Nanobody variants against an Imm1 family immunity protein

A strand-borne tryptophan marked the binding site on the target, an Imm1 family immunity protein from Prauserella. Every structure and change in binding reported here was computed, and none was measured in a laboratory.

Target sequence: MVALDAWYDHDGPTRVTTAAELDAVLDTVAAMSGPTLVAFNAADDPASAGLLNVGLDAERGVGVVHHAGRGRGYFSLGEASNVDTMLYYYMGSDTEFPPQSEIPVADVRRAAHEYFVNGALPASVIRWQRDERSTV

Starting nanobody: QVQLVESGGGLVQAGGSLRLSCTASGRTSGIFNMAWFRQAPGKEREFLATVRWSSGKTYYMDSVKGRFTISRDKGKNTVYLQMDSLKPEDTAVYYCTAFASGRFISLYWGQGTQVTVSS

The predicted pose of the binder on its target:
Amino acid sequence: MVALDAWYDHDGPTRVTTAAELDAVLDTVAAMSGPTLVAFNAADDPASAGLLNVGLDAERGVGVVHHAGRGRGYFSLGEASNVDTMLYYYMGSDTEFPPQSEIPVADVRRAAHEYFVNGALPASVIRWQRDERSTV
Amino acid sequence: QVQLVESGGGLVQAGGSLRLSCTASGRTSGIFNMAWFRQAPGKEREFLATVRWSSGKTYYMDSVKGRFTISRDKGKNTVYLQMDSLKPEDTAVYYCTAFASGRFISLYWGQGTQVTVSS
Repeated sequence: MVALDAWYDHDGPTRVTTAAELDAVLDTVAAMSGPTLVAFNAADDPASAGLLNVGLDAERGVGVVHHAGRGRGYFSLGEASNVDTMLYYYMGSDTEFPPQSEIPVADVRRAAHEYFVNGALPASVIRWQRDERSTV
Repeated sequence: QVQLVESGGGLVQAGGSLRLSCTASGRTSGIFNMAWFRQAPGKEREFLATVRWSSGKTYYMDSVKGRFTISRDKGKNTVYLQMDSLKPEDTAVYYCTAFASGRFISLYWGQGTQVTVSS
């Protein structure tokens, strides 16, 4: 497990050092109005694990995941309806996710926990599509 | 892609002041939040203060509240950290960060600037 900083409101990051603390952050974000993001980075060496963006939309029971390391980006790949670009909000900014990126909320939460455990792109619980326009 | 460059670090006596600057360049139009962190040798990188880019709303960790002030100049794509009443325990490398939106949220880091507070 790696200590994380979680970014989801105006009051600065919340430090996450336990699975229970991770779930508390995810629950807080899920309770916010509308589709909302939280961003996670490793506390000691932010580049080591990449940035994990987690979007939650509790009313629709879905969310999104994006992982950005140096030079590479990946979006979650689901079987949700192929609709227009989805918007998830972070600190008052719109963030666009591509069609087919939404997955069940349970899978989003499992991916966040895998990232917390391994400090790396969570590869075992969700499918990924490459972000072909990612530049870091 | 965004590049961040910190400046203003140096050696200062306890009780003194320093002002750090961090200038963003590149694709800066999506920046919505900037922050300062620090890392002392052998310790975890520590969050200090953040400013919401659009509103200027700020937040501070208790350890620096009242001594440090974060501010931004949107016209110069620059965030500042005014550090007053410096203590030896403030000795660290100070890092600037920026969150930028686009197709996804990206987090960028500067290279750091050393601050050394002597007793």

Residues were numbered sequentially along each chain, without an antibody numbering scheme. Initially, the binder's third variable loop, CDR3, lay across target Trp7, Asn53 and Tyr90, while CDR1 met target Met91 and CDR2 met the loop around target His10. Each variant was made from, and compared with, the parent sequence, meaning the best design up to that point.

(1) Predicted affinity after Phe32Tyr and Phe99Leu was reduced. Both binder phenylalanines had rested against target Tyr90, with Phe99 also reaching target Trp7. The variant could not be placed reliably, so the effects of the added hydroxyl and the lost ring remained unresolved.

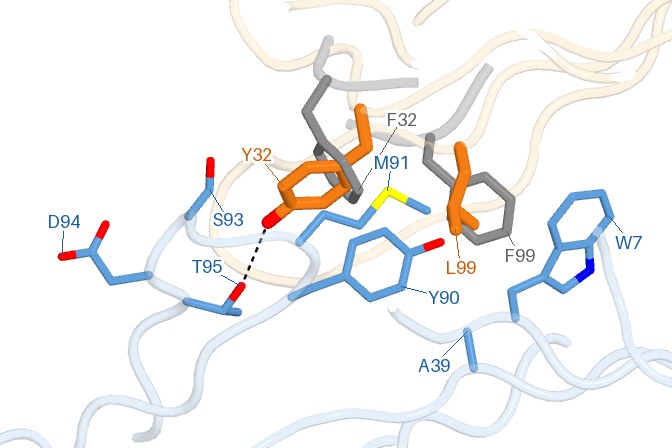
Phe32Tyr and Phe99Leu near target Trp7 and Tyr90, with old side chains gray, new ones orange and target residues blue. In every panel, a dashed line is a polar contact in that particular model; some don't hold up in repeat predictions, and the text doesn't count them.

(2) With Ala35Val and Arg103Val, modelled binding moved downward. Binder Ala35 had grazed target Trp7, and binder Arg103 had lain against the similarly charged target Arg133. Removing that charge while enlarging residue 35 gave no dependable pose, and neither swap could be singled out.

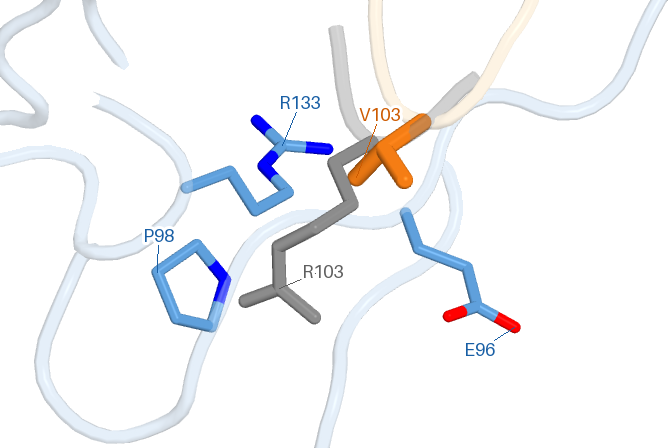
Arg103Val near target Glu96, Pro98 and Arg133.

(3) The predicted effect of Phe99Leu and Arg103Trp was an improvement, and both entered the parent sequence. Binder Leu99 still touched target Trp7 and Tyr90, while Trp103 replaced the like-charge pairing with a backbone hydrogen bond to target Arg133. Binder Lys57 also gained a salt bridge to target Asp11. Relief of repulsion plausibly contributed, although the swaps were not separated.

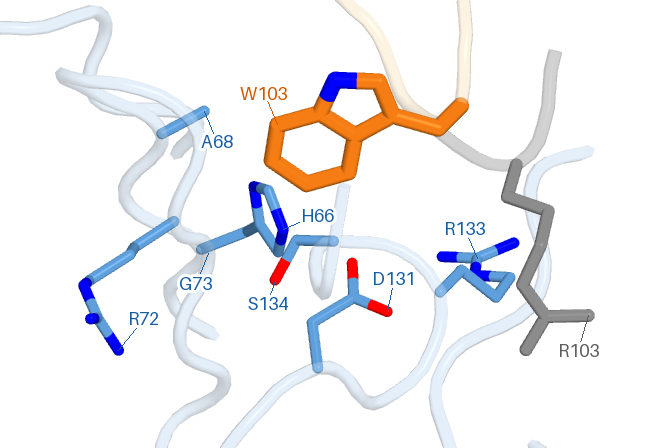
Arg103Trp near target Asp131 and Arg133, with the old binder laid onto the new pose.

(4) The variant carrying Phe32Leu, Trp103Tyr and Ile105Pro was predicted to outperform the parent sequence, and all three swaps were kept. Binder Leu32 retained target Tyr90 and Met91 but lost Ser93, and Tyr103 both hydrogen-bonded to and leaned on target Arg133. Binder Pro105, which has no amide hydrogen, lost a backbone hydrogen bond to target Asn53 in this model but added contact with Leu37. Binder Asn33 gained hydrogen bonds to target His10, while two CDR2 salt bridges disappeared.

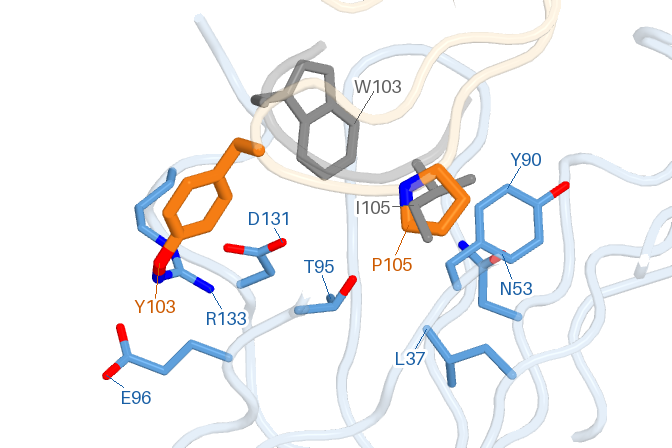
Ile105Pro and Trp103Tyr near target Leu37, Asn53, Tyr90 and Arg133.

(5) After Ser106Glu, computed affinity worsened. Both side chains only brushed target Leu51, so the contacts did not explain the result, though a charge beside a hydrophobic residue may have been costly.

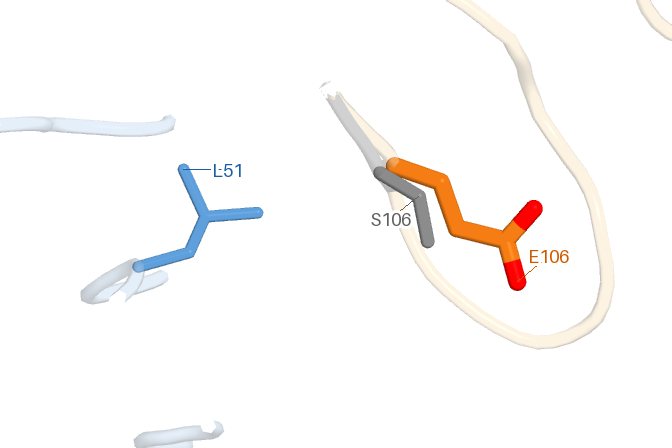
Ser106Glu beside target Leu51.

(6) Expected affinity after Pro105Ile was greatly reduced. The proline had nestled among target Leu37, Asn53 and Tyr90, and restoring isoleucine left no trustworthy pose. Because proline restricts backbone rotation, it may have held CDR3 in a shape suited to this surface.

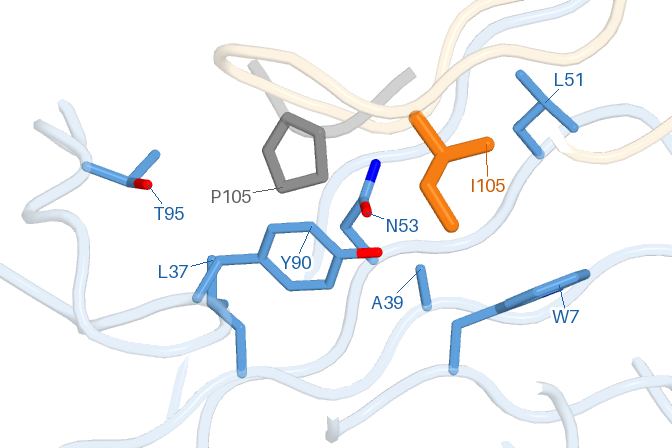
Pro105Ile among target Leu37, Asn53 and Tyr90.

(7) Leu99Arg, Ser101Thr and Tyr103Arg sent predicted binding sharply downward. Binder Leu99 had contacted target Trp7, Tyr90 and Met91, while Ser101 and Tyr103 had hydrogen-bonded to target Ser93 and Arg133, respectively. No reliable complex emerged, possibly because one new positive charge faced a hydrophobic patch and the other an arginine.

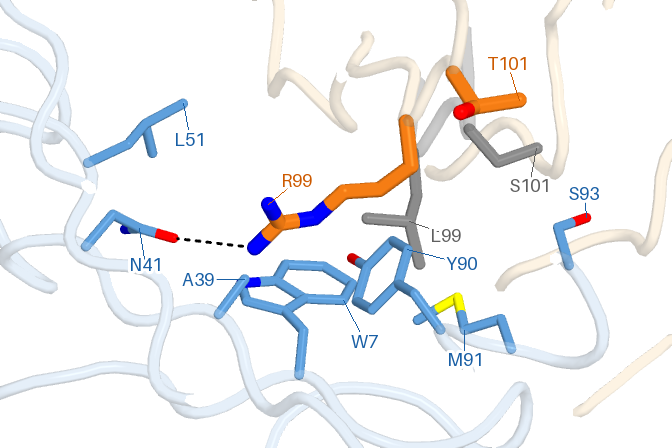
Leu99Arg and Ser101Thr near target Trp7, Tyr90, Met91 and Ser93.

(8) The computed effect of Phe104Met was a large improvement, and the swap was carried forward. Methionine touched the same target residues as phenylalanine: His66, Phe75, Thr95 and Phe97. Contacts alone therefore gave no explanation, but a flexible, sulfur-containing chain may have fitted this largely aromatic pocket better than a rigid ring.

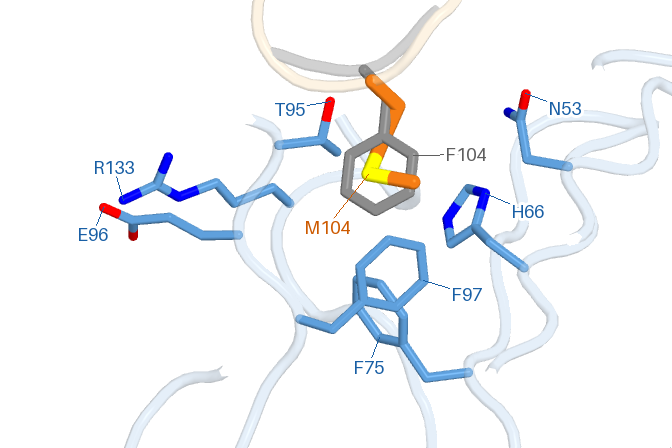
Phe104Met among target His66, Phe75, Thr95 and Phe97.

(9) Pro105Ile, now beside binder Met104, was predicted to underperform the parent sequence by a wide margin. Here the proline had combined its earlier packing with a backbone hydrogen bond to target Asn53. Isoleucine again prevented a reliable placement, so the preference for proline held with either neighbor.

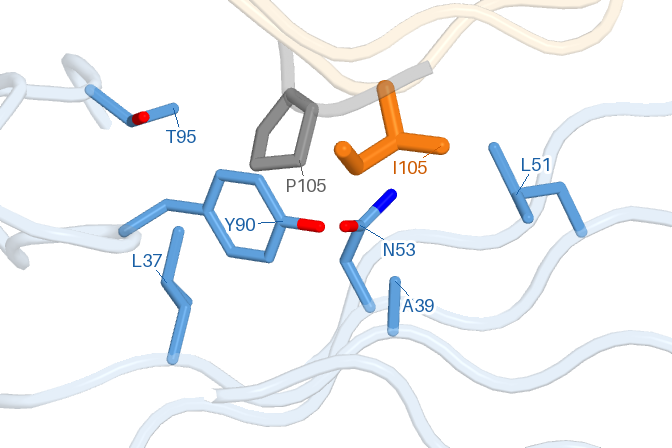
Pro105Ile near target Leu37, Asn53, Tyr90 and Thr95.

(10) After Tyr59Arg and Pro105Gln, modelled affinity worsened markedly. Binder Arg59 stayed against target Asp11 and added a hydrogen bond to its backbone. Binder Gln105 gained one to target Thr95 but no longer packed against Leu37 or Asn53. The new polar contacts apparently failed to make up for the proline, although neither swap was tested alone.

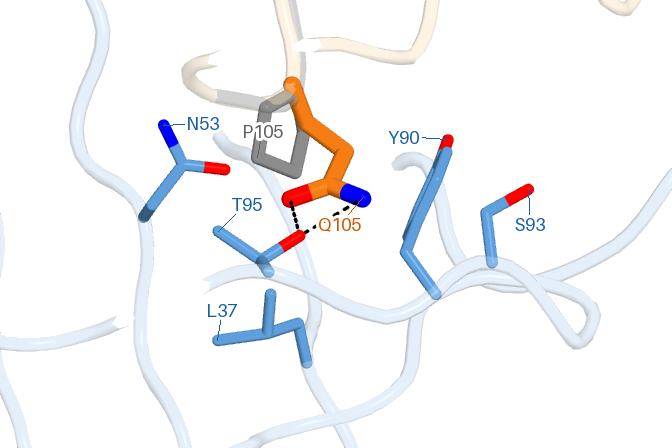
Pro105Gln near target Asn53, Tyr90 and Thr95.

(11) Predicted affinity after Tyr103Trp, Pro105Ser and Leu107Met was strongly reduced. Binder Tyr103 had hydrogen-bonded to target Asp131, Pro105 had bridged target Leu37 and Tyr90, and Leu107 had touched target Trp7 and Asn41. The new pose was too uncertain to interpret, though losing proline was a plausible cause.

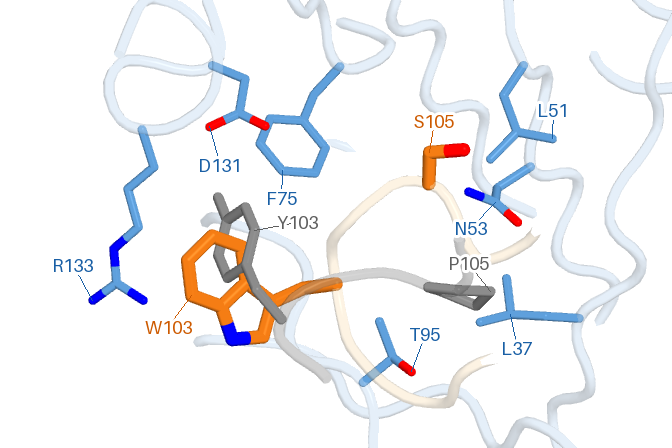
Tyr103Trp and Pro105Ser near target Asn53, Asp131 and Arg133, with the variant laid onto the earlier design's pose.

(12) With Tyr103Arg alone, computed binding moved steeply downward. The hydrogen bond and packing with target Asp131 were lost, and the binder again placed a positive charge beside target Arg133. This supported the inference that an uncharged aromatic residue suited the position better.

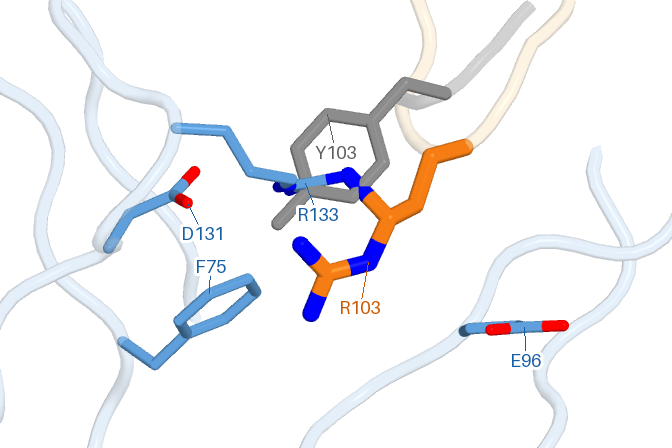
Tyr103Arg near target Asp131 and Arg133.

(13) The predicted effect of Ser101Asn and Ser106Thr was roughly neutral, and neither was kept. Where serine had only skimmed target Ser93, binder Asn101 hydrogen-bonded to Ser93 and Thr95 and touched Tyr90. Binder residue 106 remained marginal to target Leu51. The added bonds may merely have replaced bonds to water.

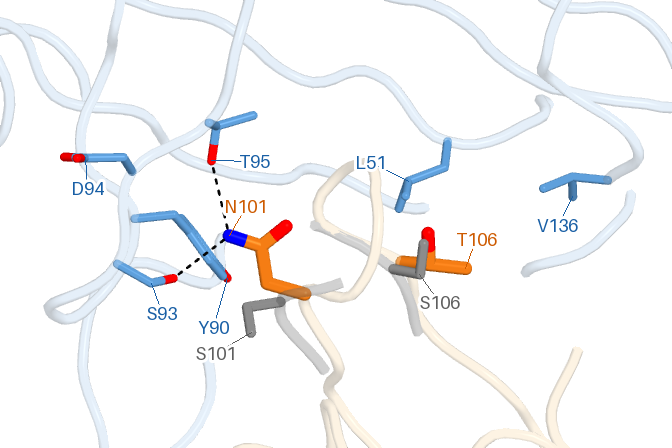
Ser101Asn and Ser106Thr near target Leu51, Tyr90, Ser93 and Thr95.

(14) The variant with Met104Phe and Ser106Asn was predicted to fall far short of the parent sequence. Binder Phe104 kept methionine's partners, and Asn106 only grazed target Leu51 and Val136. Undoing the swap of variant 8 probably accounted for much of the loss.

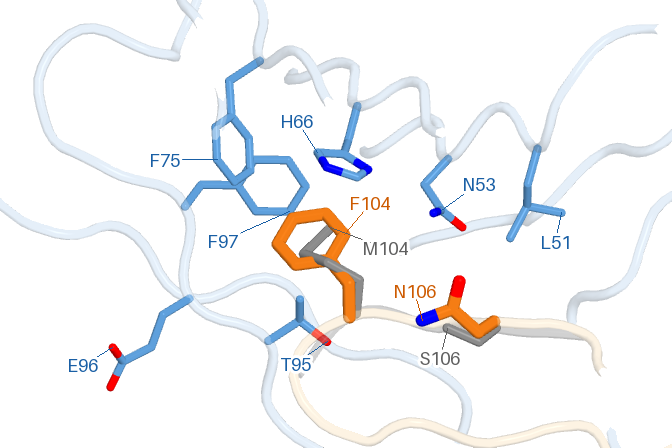
Met104Phe and Ser106Asn near target Leu51, His66, Phe75 and Phe97.

(15) After Leu99Ile and Ser106Tyr, expected affinity worsened greatly. Binder Ile99 kept target Trp7 and Tyr90 but lost Met91, while Tyr106 made only glancing contact with target Leu51 and Ala68. Either isoleucine's branching near the backbone or tyrosine's bulk could have been responsible.

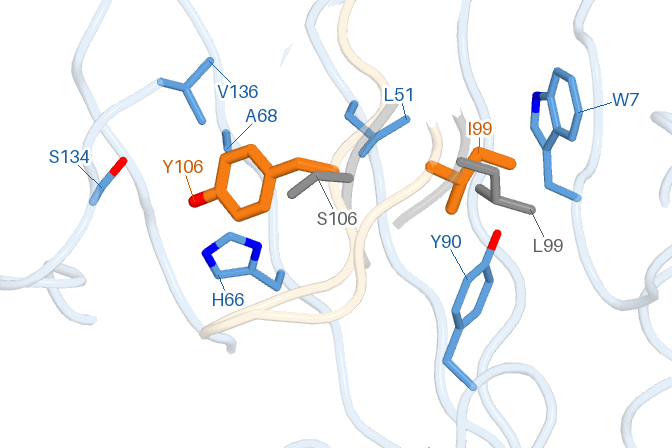
Leu99Ile and Ser106Tyr near target Trp7, Leu51, Ala68 and Tyr90.

(16) Modelled affinity after Arg52Tyr was much reduced. Binder Arg52 had lain against target His10 and hydrogen-bonded to it. In a shifted pose, tyrosine instead bonded to target Asp5 and Arg15 and touched Trp7 and Pro13. Binder Asn33 also lost its hold on His10, suggesting that the arginine had helped align the binder on that loop.

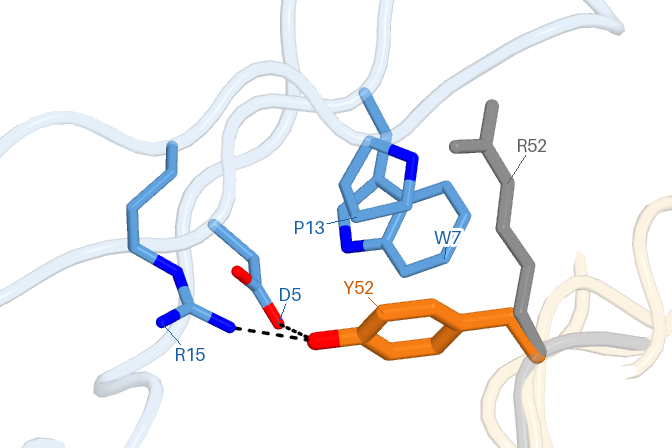
Arg52Tyr near target Asp5, Trp7, Pro13 and Arg15, with the old binder laid onto the new pose.

(17) Tyr103Arg, Met104Phe and Pro105Ile drove predicted binding far downward. They restored the starting residues along a stretch that had engaged target Asp131, Phe75 and Asn53, and no credible pose resulted. Each had also been the weaker choice in a single-swap comparison.

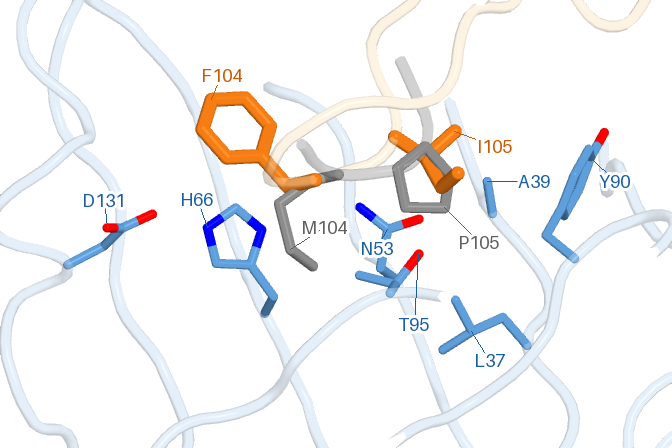
Met104Phe and Pro105Ile near target Leu37, Asn53, His66 and Tyr90.

(18) The computed effect of Ser101Asn and Pro105His was a large reduction. Binder Ser101 had scarcely reached target Ser93, whereas Pro105 had sat against target Leu37, Asn53 and Tyr90. The new pose was uncertain, but asparagine had been tolerated in variant 13, making replacement of proline the likelier cause.

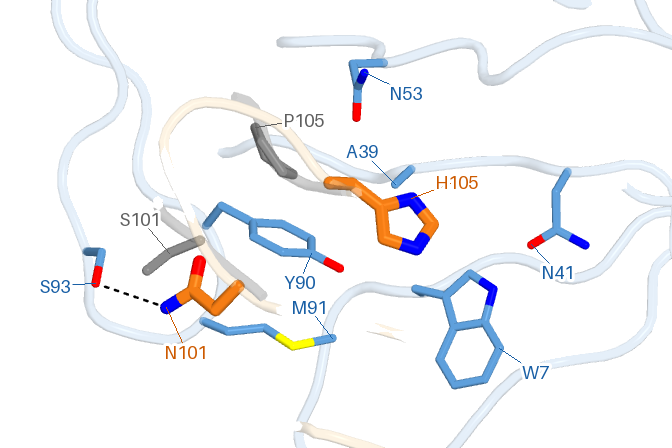
Pro105His and Ser101Asn near target Asn53, Tyr90 and Ser93.

The best design was variant 8, which carried Phe32Leu, Phe99Leu, Arg103Tyr, Phe104Met and Ile105Pro and was predicted to bind far better than the starting nanobody.

Final sequence: QVQLVESGGGLVQAGGSLRLSCTASGRTSGILNMAWFRQAPGKEREFLATVRWSSGKTYYMDSVKGRFTISRDKGKNTVYLQMDSLKPEDTAVYYCTALASGYMPSLYWGQGTQVTVSS

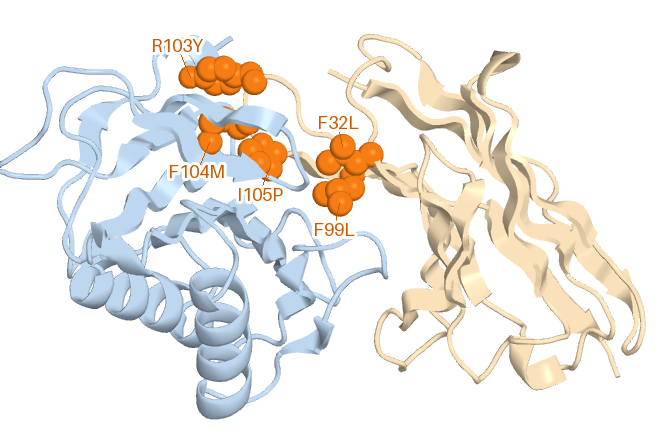
The final complex, with the target pale blue, the binder pale orange and side chains that differ from the start as orange spheres.

Overall, the predictions favored an interface built on binder positions 103 to 105. These were best filled by an uncharged aromatic residue, Tyr103, beside target Asp131 and Arg133; a flexible hydrophobic one, Met104, against target His66, Phe75 and Phe97; and a rigid Pro105 against target Leu37, Asn53 and Tyr90. They also favored keeping binder Arg52, which held target His10 together with binder Asn33. Leucines at binder positions 32 and 99 covered target Tyr90 and Met91, although their individual value was not isolated.

The predictions disfavored arginine at binder position 103, phenylalanine at 104, tyrosine at 52, glutamate at 106 and every variant that replaced Pro105. Extra hydrogen bonds did not by themselves improve modelled binding, which appeared to depend more on side-chain fit, loop shape and keeping positive charge away from target Arg133.